# A helical minibinder against the starvation lipoprotein Slp

The surface this binder covers on Slp, a starvation lipoprotein from Lysobacter, is built mostly from strands and loops. It mixes aromatic side chains with acidic and basic ones.

The target sequence is: MDVRGLVSVVCALGLASCASGGPSPSHTDAVAPITASWVADPLRGDFDPITPGEAADTDRLGATVRWGGGIDRVVFQDGRSCFTMRAARLTPSGRPDWTRESNNERFVACRAGFYDALRFAPFREVTFVGRIDGHTQLDGERVATIEARVVYLFSDCLDIDAATDPQCAYGPVEPGAPPGDP

The 70-residue starting binder is: NLADLDFERLTEEELYQEVEKFLNENPEIKTTKDVFDYLFKLKYEHGLTPHQLKALYDTMMQILDERRRQ

This is the structural model for those sequences.
């Protein structure tokens, strides 16, 4: 009789790591979408086709949009970061494409938390996914605002030997803690 | 064409002079949108760095703002 079928696979201790009452009890339930960069594209989805210029003139509150372009500035105030943006048409993948018609359309995208203006400097390219939540005035021009749930930074890397340079960083960026804030 | 500037060699004063000359030669560049449109074109066509584009942007806006005050 061969007893080599007795597999000593011990899985009983794998659940001891949930001492903090973590949000997810399963070992693999939320991780699979992150294992390959092409599997979970944060810029993919069904978006309202309304442009920033059209949204400035209409009441389309709650619409989910994907808008992107170039940064004018980022301001952190009252626990929120707000990006003043120059809109561009987007490629199918969500990258700004300035070679297409530009009407100097502007929008504001805000998200709770801190985004560093040194990293998100003027001319860096960002695409947001979020919901239209209102309007604001920029120098007397009414523009739409969105509450962003995705802030996707595009690389500005021109030197592959400097791939670790912060200017070469790209991808979705989560907000940080405010600098030196009580 | 501001992409041809030697950013490693120029002083701030030389940069200002070159940008002022460029703006005199391109009077259609008047607004922040005009400046962004031009500088993003440079980014795609000539591969300027964000630092170089910001230096051009700051200088162009300084000159245009000074002209508006007059």
């Amino acid at each position: 009789m061969d007893v080599r079928g007795l597999v000593s696979v011990v899985c009983a201790l794998g659940l001891a790591s949930c001492a903090s009452g973590g949000p997810s009890p399963s070992h693999t339930d939320a991780v699979a979408p992150i294992t390959a960069s092409w599997v979970a594209d944060p810029l993919r989805g069904d978006f309202d086709p309304i442009t920033p210029g059209e949204a400035a003139d209409t009441d389309r509150l709650g619409a989910t949009v994907r808008w992107g372009g170039g940064i004018d500035r980022v301001v952190f105030q009252d626990g929120r970061s707000c990006f003043t943006m120059r809109a561009a048409r987007l490629t199918p993948s969500g990258r700004p494409d300035w070679t297409r018609e530009s009407n100097n359309e502007r929008f504001v995208a805000c998200r709770a938390g801190f985004y560093d203006a040194l990293r998100f400097a003027p001319f860096r390219e960002v695409t947001f996914v979020g919901r239209i939540d209102g309007h604001t005035q920029l120098d007397g021009e009414r523009v739409a605002t969105i509450e962003a749930r995705v802030v996707y930074l595009f690389s500005d890397c021109l030197d592959i030997d400097a791939a670790t340079d912060p200017q070469c960083a790209y991808g979705p960026v989560e907000p940080g803690a405010p600098p030196g804030d009580p | 064409n501001l992409a041809d500037l030697d950013f490693e060699r120029l002083t701030e004063e030389e940069l200002y002079q070159e940008v002022e000359k460029f703006l005199n030669e391109n009077p259609e560049i008047k607004t922040t949108k005009d400046v962004f449109d031009y500088l993003f074109k440079l980014k795609y066509e000539h591969g300027l760095t964000p630092h170089q584009l910001k230096a051009l942007y700051d200088t162009m806006m300084q000159i245009l703002d000074e002209r508006r005050r007059q």

Each variant in this ranked series makes one mutation in the template, meaning the best design so far, and is compared with it. All structures and binding outcomes here are computed by a predictive model, and none is measured.

## The binder's helices and the target's aromatic patch

What happens when the binder's Leu53, in helix 3, is changed to Arg? The variant scores below the starting design, which stays the template. Neither can be placed reliably on the target, so contacts cannot explain the difference. In general terms, the mutation puts a long, charged side chain where a compact hydrophobic one was.

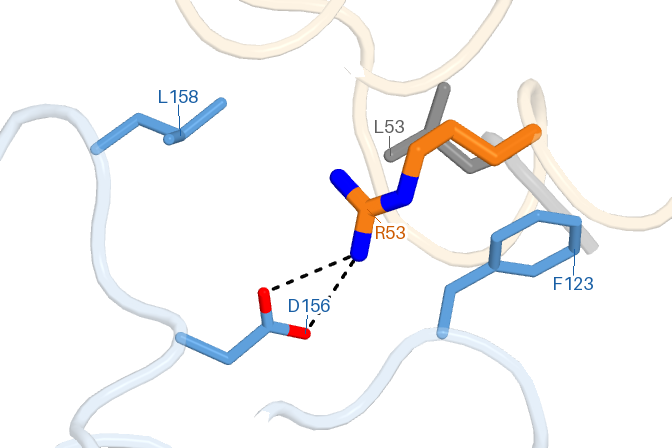
Binder Leu53 to Arg, with the old side chain in gray, the new one in orange, and target residues Phe123, Asp156 and Leu158 in blue. The close-ups each come from a single predicted structure, whose polar contacts are dashed; some don't hold up in repeat predictions, and the text doesn't count them.

How does the design respond to Glu12 to Asp, in helix 1? Predicted affinity increases greatly, and this variant becomes the template. The binder now takes a defined position on Slp, yet Asp12 makes no lasting contact with it. The mutation keeps the negative charge and shortens the side chain by one carbon, so the effect is presumably indirect, perhaps through the binder's own fold.

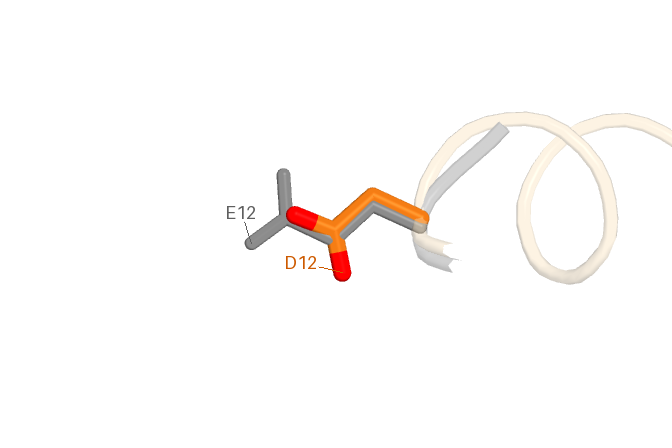
Binder Glu12 to Asp, with the old binder laid onto the new pose and no target residue near enough to draw.

What comes of Lys43 to Ala, in helix 2? Predicted binding is sharply reduced. In the template, Lys43 lies against the target's Trp98 and forms a salt bridge with its Glu125. Lysine suits such a spot because its hydrocarbon stem can rest on a ring while its charged tip meets an acid. Alanine has neither the reach nor the charge, and the binder's placement becomes uncertain.

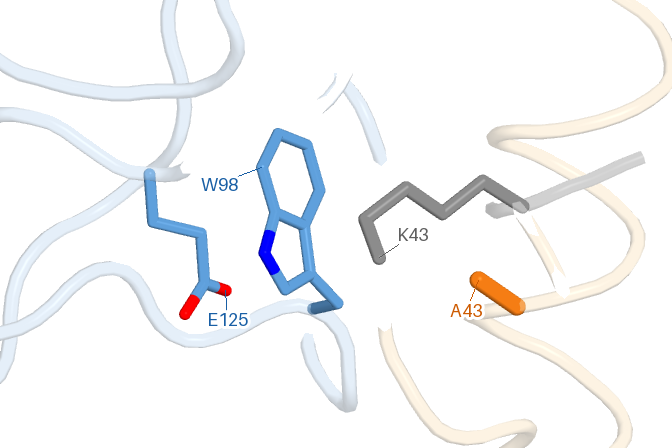
Binder Lys43 to Ala, shown with target residues Trp98 and Glu125.

And Phe36 to Leu, earlier in the same helix? This variant scores far above the template and replaces it, carrying Asp12 along. Phe36 touches the target's Asp72, Pro122 and Phe123, whereas Leu36 keeps Asp72 and Phe123 and lets go of Pro122. Elsewhere, the binder's Tyr57 now meets Pro122, and its His51 gains backbone and side-chain hydrogen bonds to the target's Asp156. The smaller hydrophobic residue may let helix 3 settle more closely onto Slp.

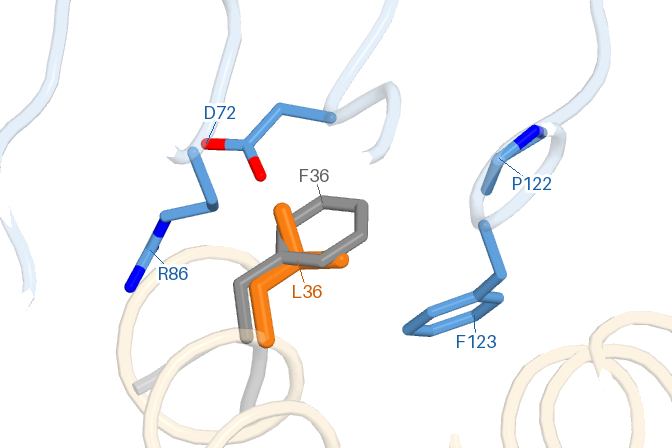
Binder Phe36 to Leu among target residues Asp72, Arg86, Pro122 and Phe123.

What does Phe40 to Arg do in the middle of helix 2? Predicted affinity decreases steeply. The template's Phe40 nestles among Gly70, Arg86, Trp98 and Phe123 of the target, while the variant has no dependable docked position. Arginine probably fills this partly aromatic site poorly, and it would bring a positive charge close to that of Arg86.

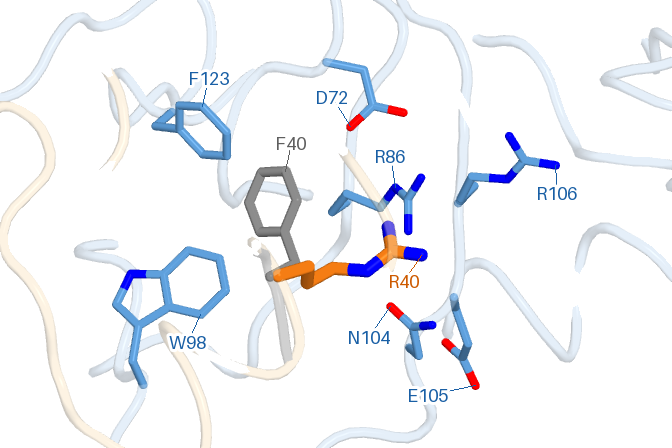
Binder Phe40 to Arg, laid onto the template's pose, with target residues including Arg86, Trp98 and Phe123.

Where does Asp37 to Arg, also in helix 2, rank? It scores far below the template. Asp37 forms a salt bridge with Arg86 on a target strand, and with the charge reversed the model cannot settle on a bound arrangement. The likely reason is that an attraction has turned into a repulsion.

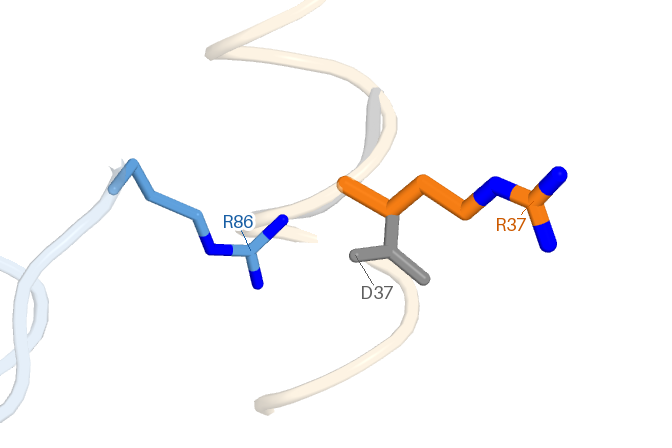
Binder Asp37 to Arg, laid onto the template's pose beside the target's Arg86.

How does Tyr57 to Glu, in helix 3, fare? Predicted binding is greatly reduced. The template's tyrosine rests on the target's Pro122 and Phe123, whose rings are natural partners for an aromatic side chain. Glutamate offers a charge and much less nonpolar surface, which may be why this variant has no well-defined position on Slp.

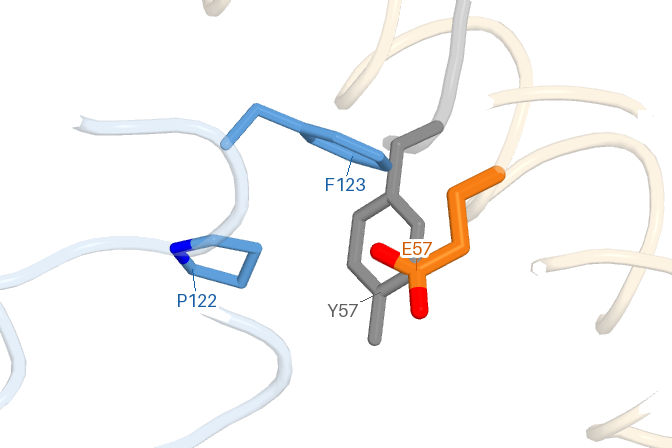
Binder Tyr57 to Glu, shown with target residues Pro122 and Phe123.

What if Lys43 in helix 2 is changed to Asn? There is a large decrease in predicted affinity. Asn43 still touches the target's Trp98, but the salt bridge to its Glu125 is gone. The binder's Pro50 also leaves the target's Phe123, and its His51 loses the backbone hydrogen bond to Asp156. A new contact between binder Tyr44 and target Asn104 evidently does not compensate. The charge pair may help hold the neighbouring helix in place.

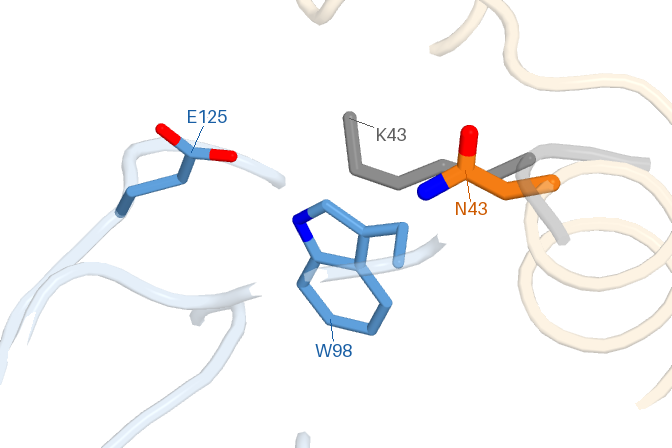
Binder Lys43 to Asn beside the target's Trp98 and Glu125.

What is the effect of Leu39 to Tyr, in helix 2? The variant scores far below the template. Leu39 sits against the target's Phe123, and with tyrosine there the complex is no longer modelled with confidence. A larger, rigid ring with a polar tip may not fit the space that leucine occupies.

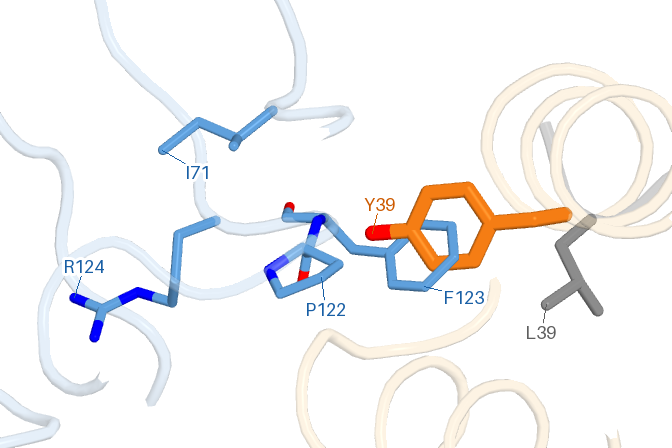
Binder Leu39 to Tyr, laid onto the template's pose, with target residues Ile71, Pro122, Phe123 and Arg124.

## Helix 1 and the face of helix 2

What follows from Phe22 to Val, in helix 1? Predicted binding is improved, and Val22 joins Asp12 and Leu36 in the new template. Neither phenylalanine nor valine at this position is in steady contact with Slp, so the interface does not explain the gain. A smaller side chain could alter how the binder's helices fit together.

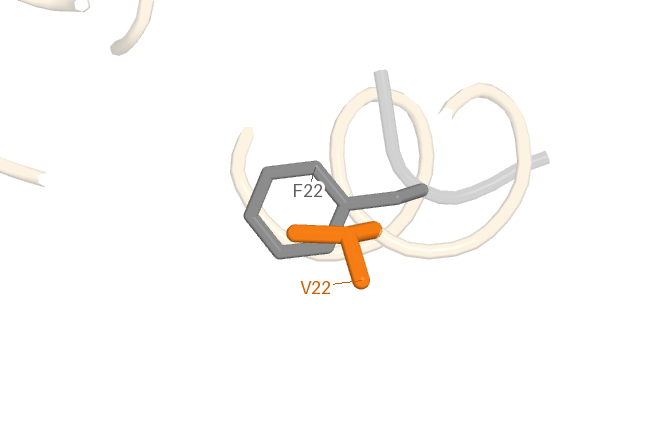
Binder Phe22 to Val, with no target residue close enough to be shown.

How does Phe40 to Gln, in helix 2, compare? Predicted affinity decreases by a wide margin. The ring that lay among the target's Gly70, Arg86, Trp98 and Phe123 is gone, and the binder cannot be positioned reliably. Glutamine is neutral, so charge repulsion cannot account for both this result and the arginine one. Loss of the broad hydrophobic ring is the more plausible shared cause.

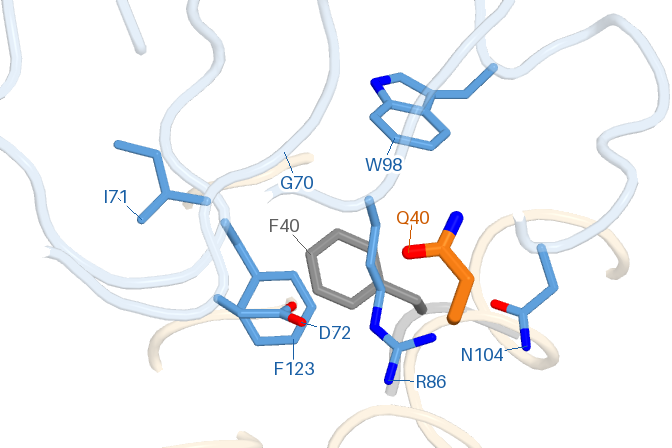
Binder Phe40 to Gln among target residues including Gly70, Arg86, Trp98 and Phe123.

What about Lys43 to Ile, one turn further along? It scores far below the template. Isoleucine keeps the contact with the target's Trp98 but cannot pair with its Glu125. The binder's Pro50 also parts from target Arg124, and its His51 loses its packing and side-chain hydrogen bond with target Asp156. Alanine, asparagine and isoleucine together suggest that this position needs a long, positively charged side chain.

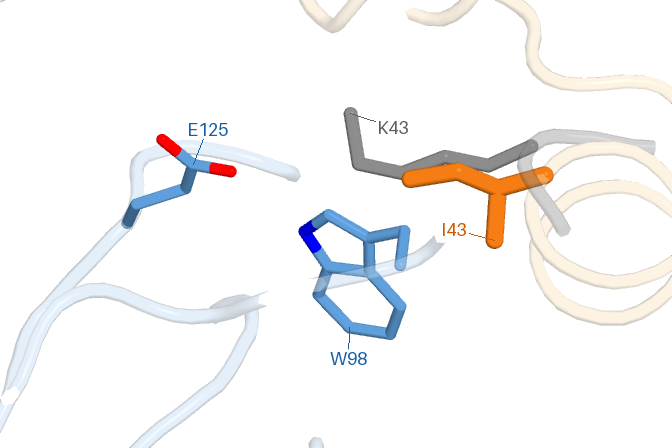
Binder Lys43 to Ile, with the target's Trp98 and Glu125.

## The connecting loop and the helices on either side

What happens with Thr49 to Tyr, in the loop between helices 2 and 3? Predicted binding is essentially unchanged, and the template keeps threonine. Thr49 only grazes the target's Asp156, whereas the longer tyrosine reaches its Leu158. Meanwhile, binder Tyr57 loses its contact with target Pro122, so the gain and the loss may roughly cancel.

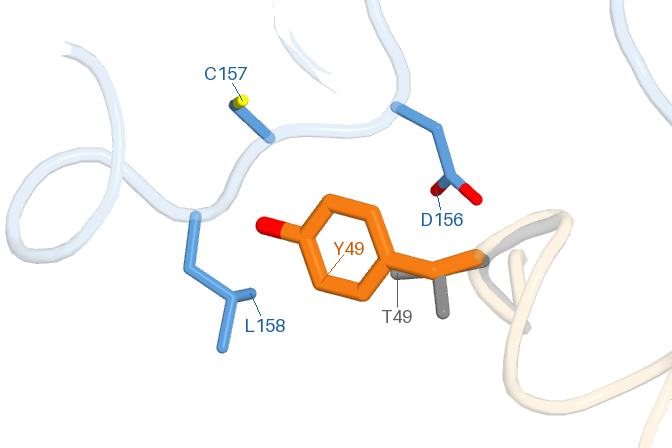
Binder Thr49 to Tyr near target residues Asp156, Cys157 and Leu158.

How does the binder take Leu53 to Ile, in helix 3? Its predicted affinity decreases sharply. In the template, Leu53 presses against the target's Phe123, but the variant has no trustworthy bound position. The two residues are equal in size and both hydrophobic, so shape is the probable cause. Isoleucine branches nearer the backbone, which changes its reach and suits a helix somewhat less well.

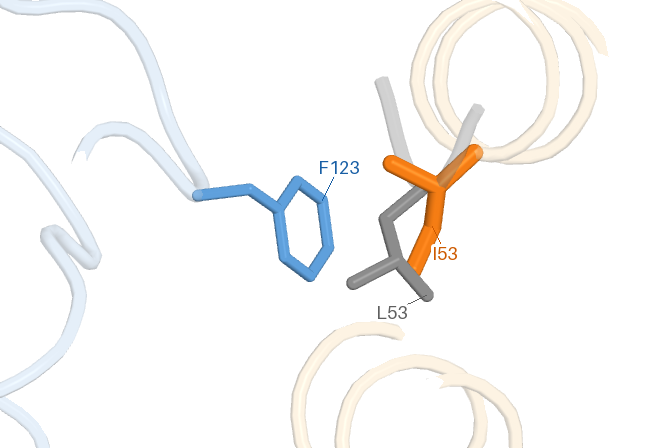
Binder Leu53 to Ile beside the target's Phe123.

What results from Leu36 to Tyr, in helix 2? Predicted binding is much reduced. Tyr36 retains leucine's contacts with the target's Asp72 and Phe123, adds Pro122, and forms a hydrogen bond to the backbone of Asp72, so the contacts alone do not explain the drop. Phenylalanine here also touches Pro122 and also ranks far behind leucine, suggesting that an aromatic ring is too bulky for the best fit.

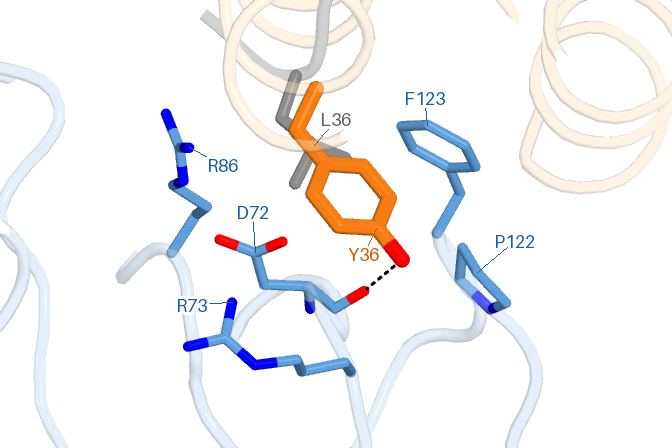
Binder Leu36 to Tyr among target residues Asp72, Arg73, Arg86, Pro122 and Phe123.

Where does His51 to Tyr, near the start of helix 3, leave the design? The variant scores far below the template. His51 lies against the target's Asp156 and Gln167 and hydrogen bonds to Asp156 through both backbone and side chain. Tyr51 keeps only the backbone bond. Histidine's compact ring seems to hold a hydrogen bond donor at a distance that tyrosine's more remote hydroxyl cannot match.

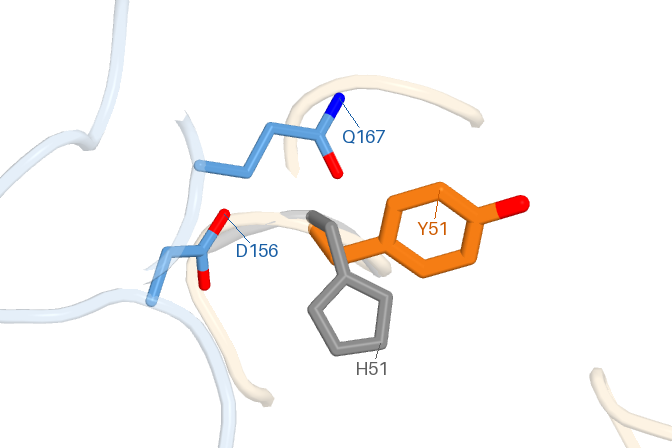
Binder His51 to Tyr, shown with target residues Asp156 and Gln167.

What does Leu53 to Trp bring to helix 3? Predicted binding is strongly reduced. In place of leucine's fit against the target's Phe123, the model finds no convincing arrangement of the two proteins. Tryptophan is probably too large. Since arginine and isoleucine also rank behind leucine, the position appears to select for shape as well as hydrophobicity.

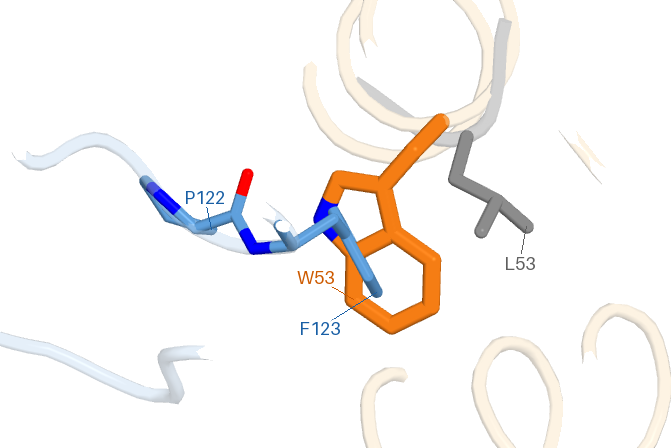
Binder Leu53 to Trp, laid onto the template's pose, with target residues Pro122 and Phe123.

And Lys54 to Ala, next door in helix 3? Predicted affinity decreases greatly. Lys54 rests on the target's Pro122, while alanine merely brushes its Phe123. Binder Pro50 loses its contact with target Arg124, although binder His51 gains a hydrogen bond to the backbone of target Asp156. Lys54 has no salt bridge with Slp, so its value may lie in the long stem that covers the proline.

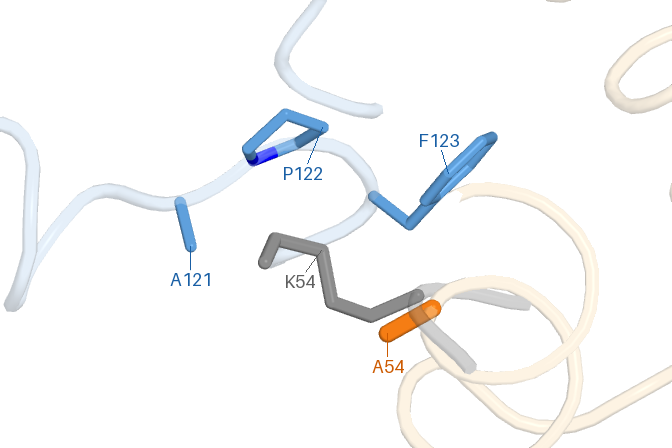
Binder Lys54 to Ala near target residues Ala121, Pro122 and Phe123.

## The interface as a whole

The best design of the series combines Glu12 to Asp, Phe22 to Val and Phe36 to Leu. It scores far above the start, and its interface is predicted with confidence.

Its sequence is: NLADLDFERLTDEELYQEVEKVLNENPEIKTTKDVLDYLFKLKYEHGLTPHQLKALYDTMMQILDERRRQ

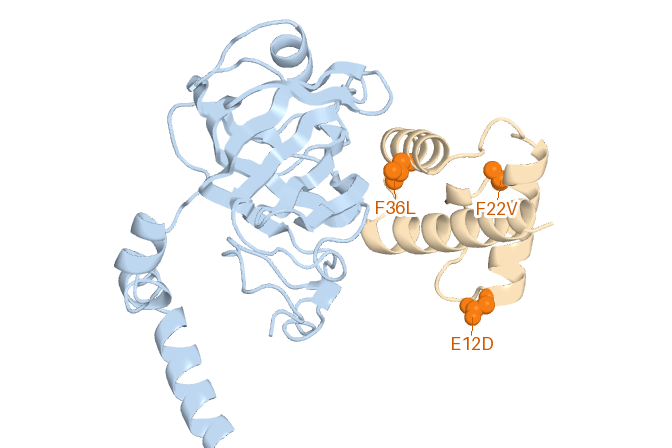
The whole final complex, with the target in pale blue, the binder in pale orange, and the side chains that differ from the start as orange spheres.

The predictions favor a binder whose helices 2 and 3 surround the target's Phe123 with closely fitted hydrophobic side chains: leucine at 36, 39 and 53, phenylalanine at 40 and tyrosine at 57. The binder's Phe40 extends this cluster to target Trp98, while its Tyr57 and Lys54 cover target Pro122.

Around that core, they favor matched polar partners: binder Asp37 for target Arg86, binder Lys43 for target Glu125, and binder His51 for target Asp156. The binder's Pro50 also adjoins Phe123, its Tyr44 hydrogen bonds to the backbone of target Ala87, and its Lys33 touches target Asp139 while lying near the like charge of target Arg106. No variant tests these three positions.

The changes to avoid, by these predictions, are aromatic rings in place of the three leucines, arginine or isoleucine at 53, polar or charged replacements for the rings at 40 and 57, loss of either salt bridge, tyrosine at 51 and alanine at 54. Extra contacts do not guarantee higher predicted affinity, and positions away from the interface also deserve attention, since Asp12 and Val22 are favored without any steady contact with Slp.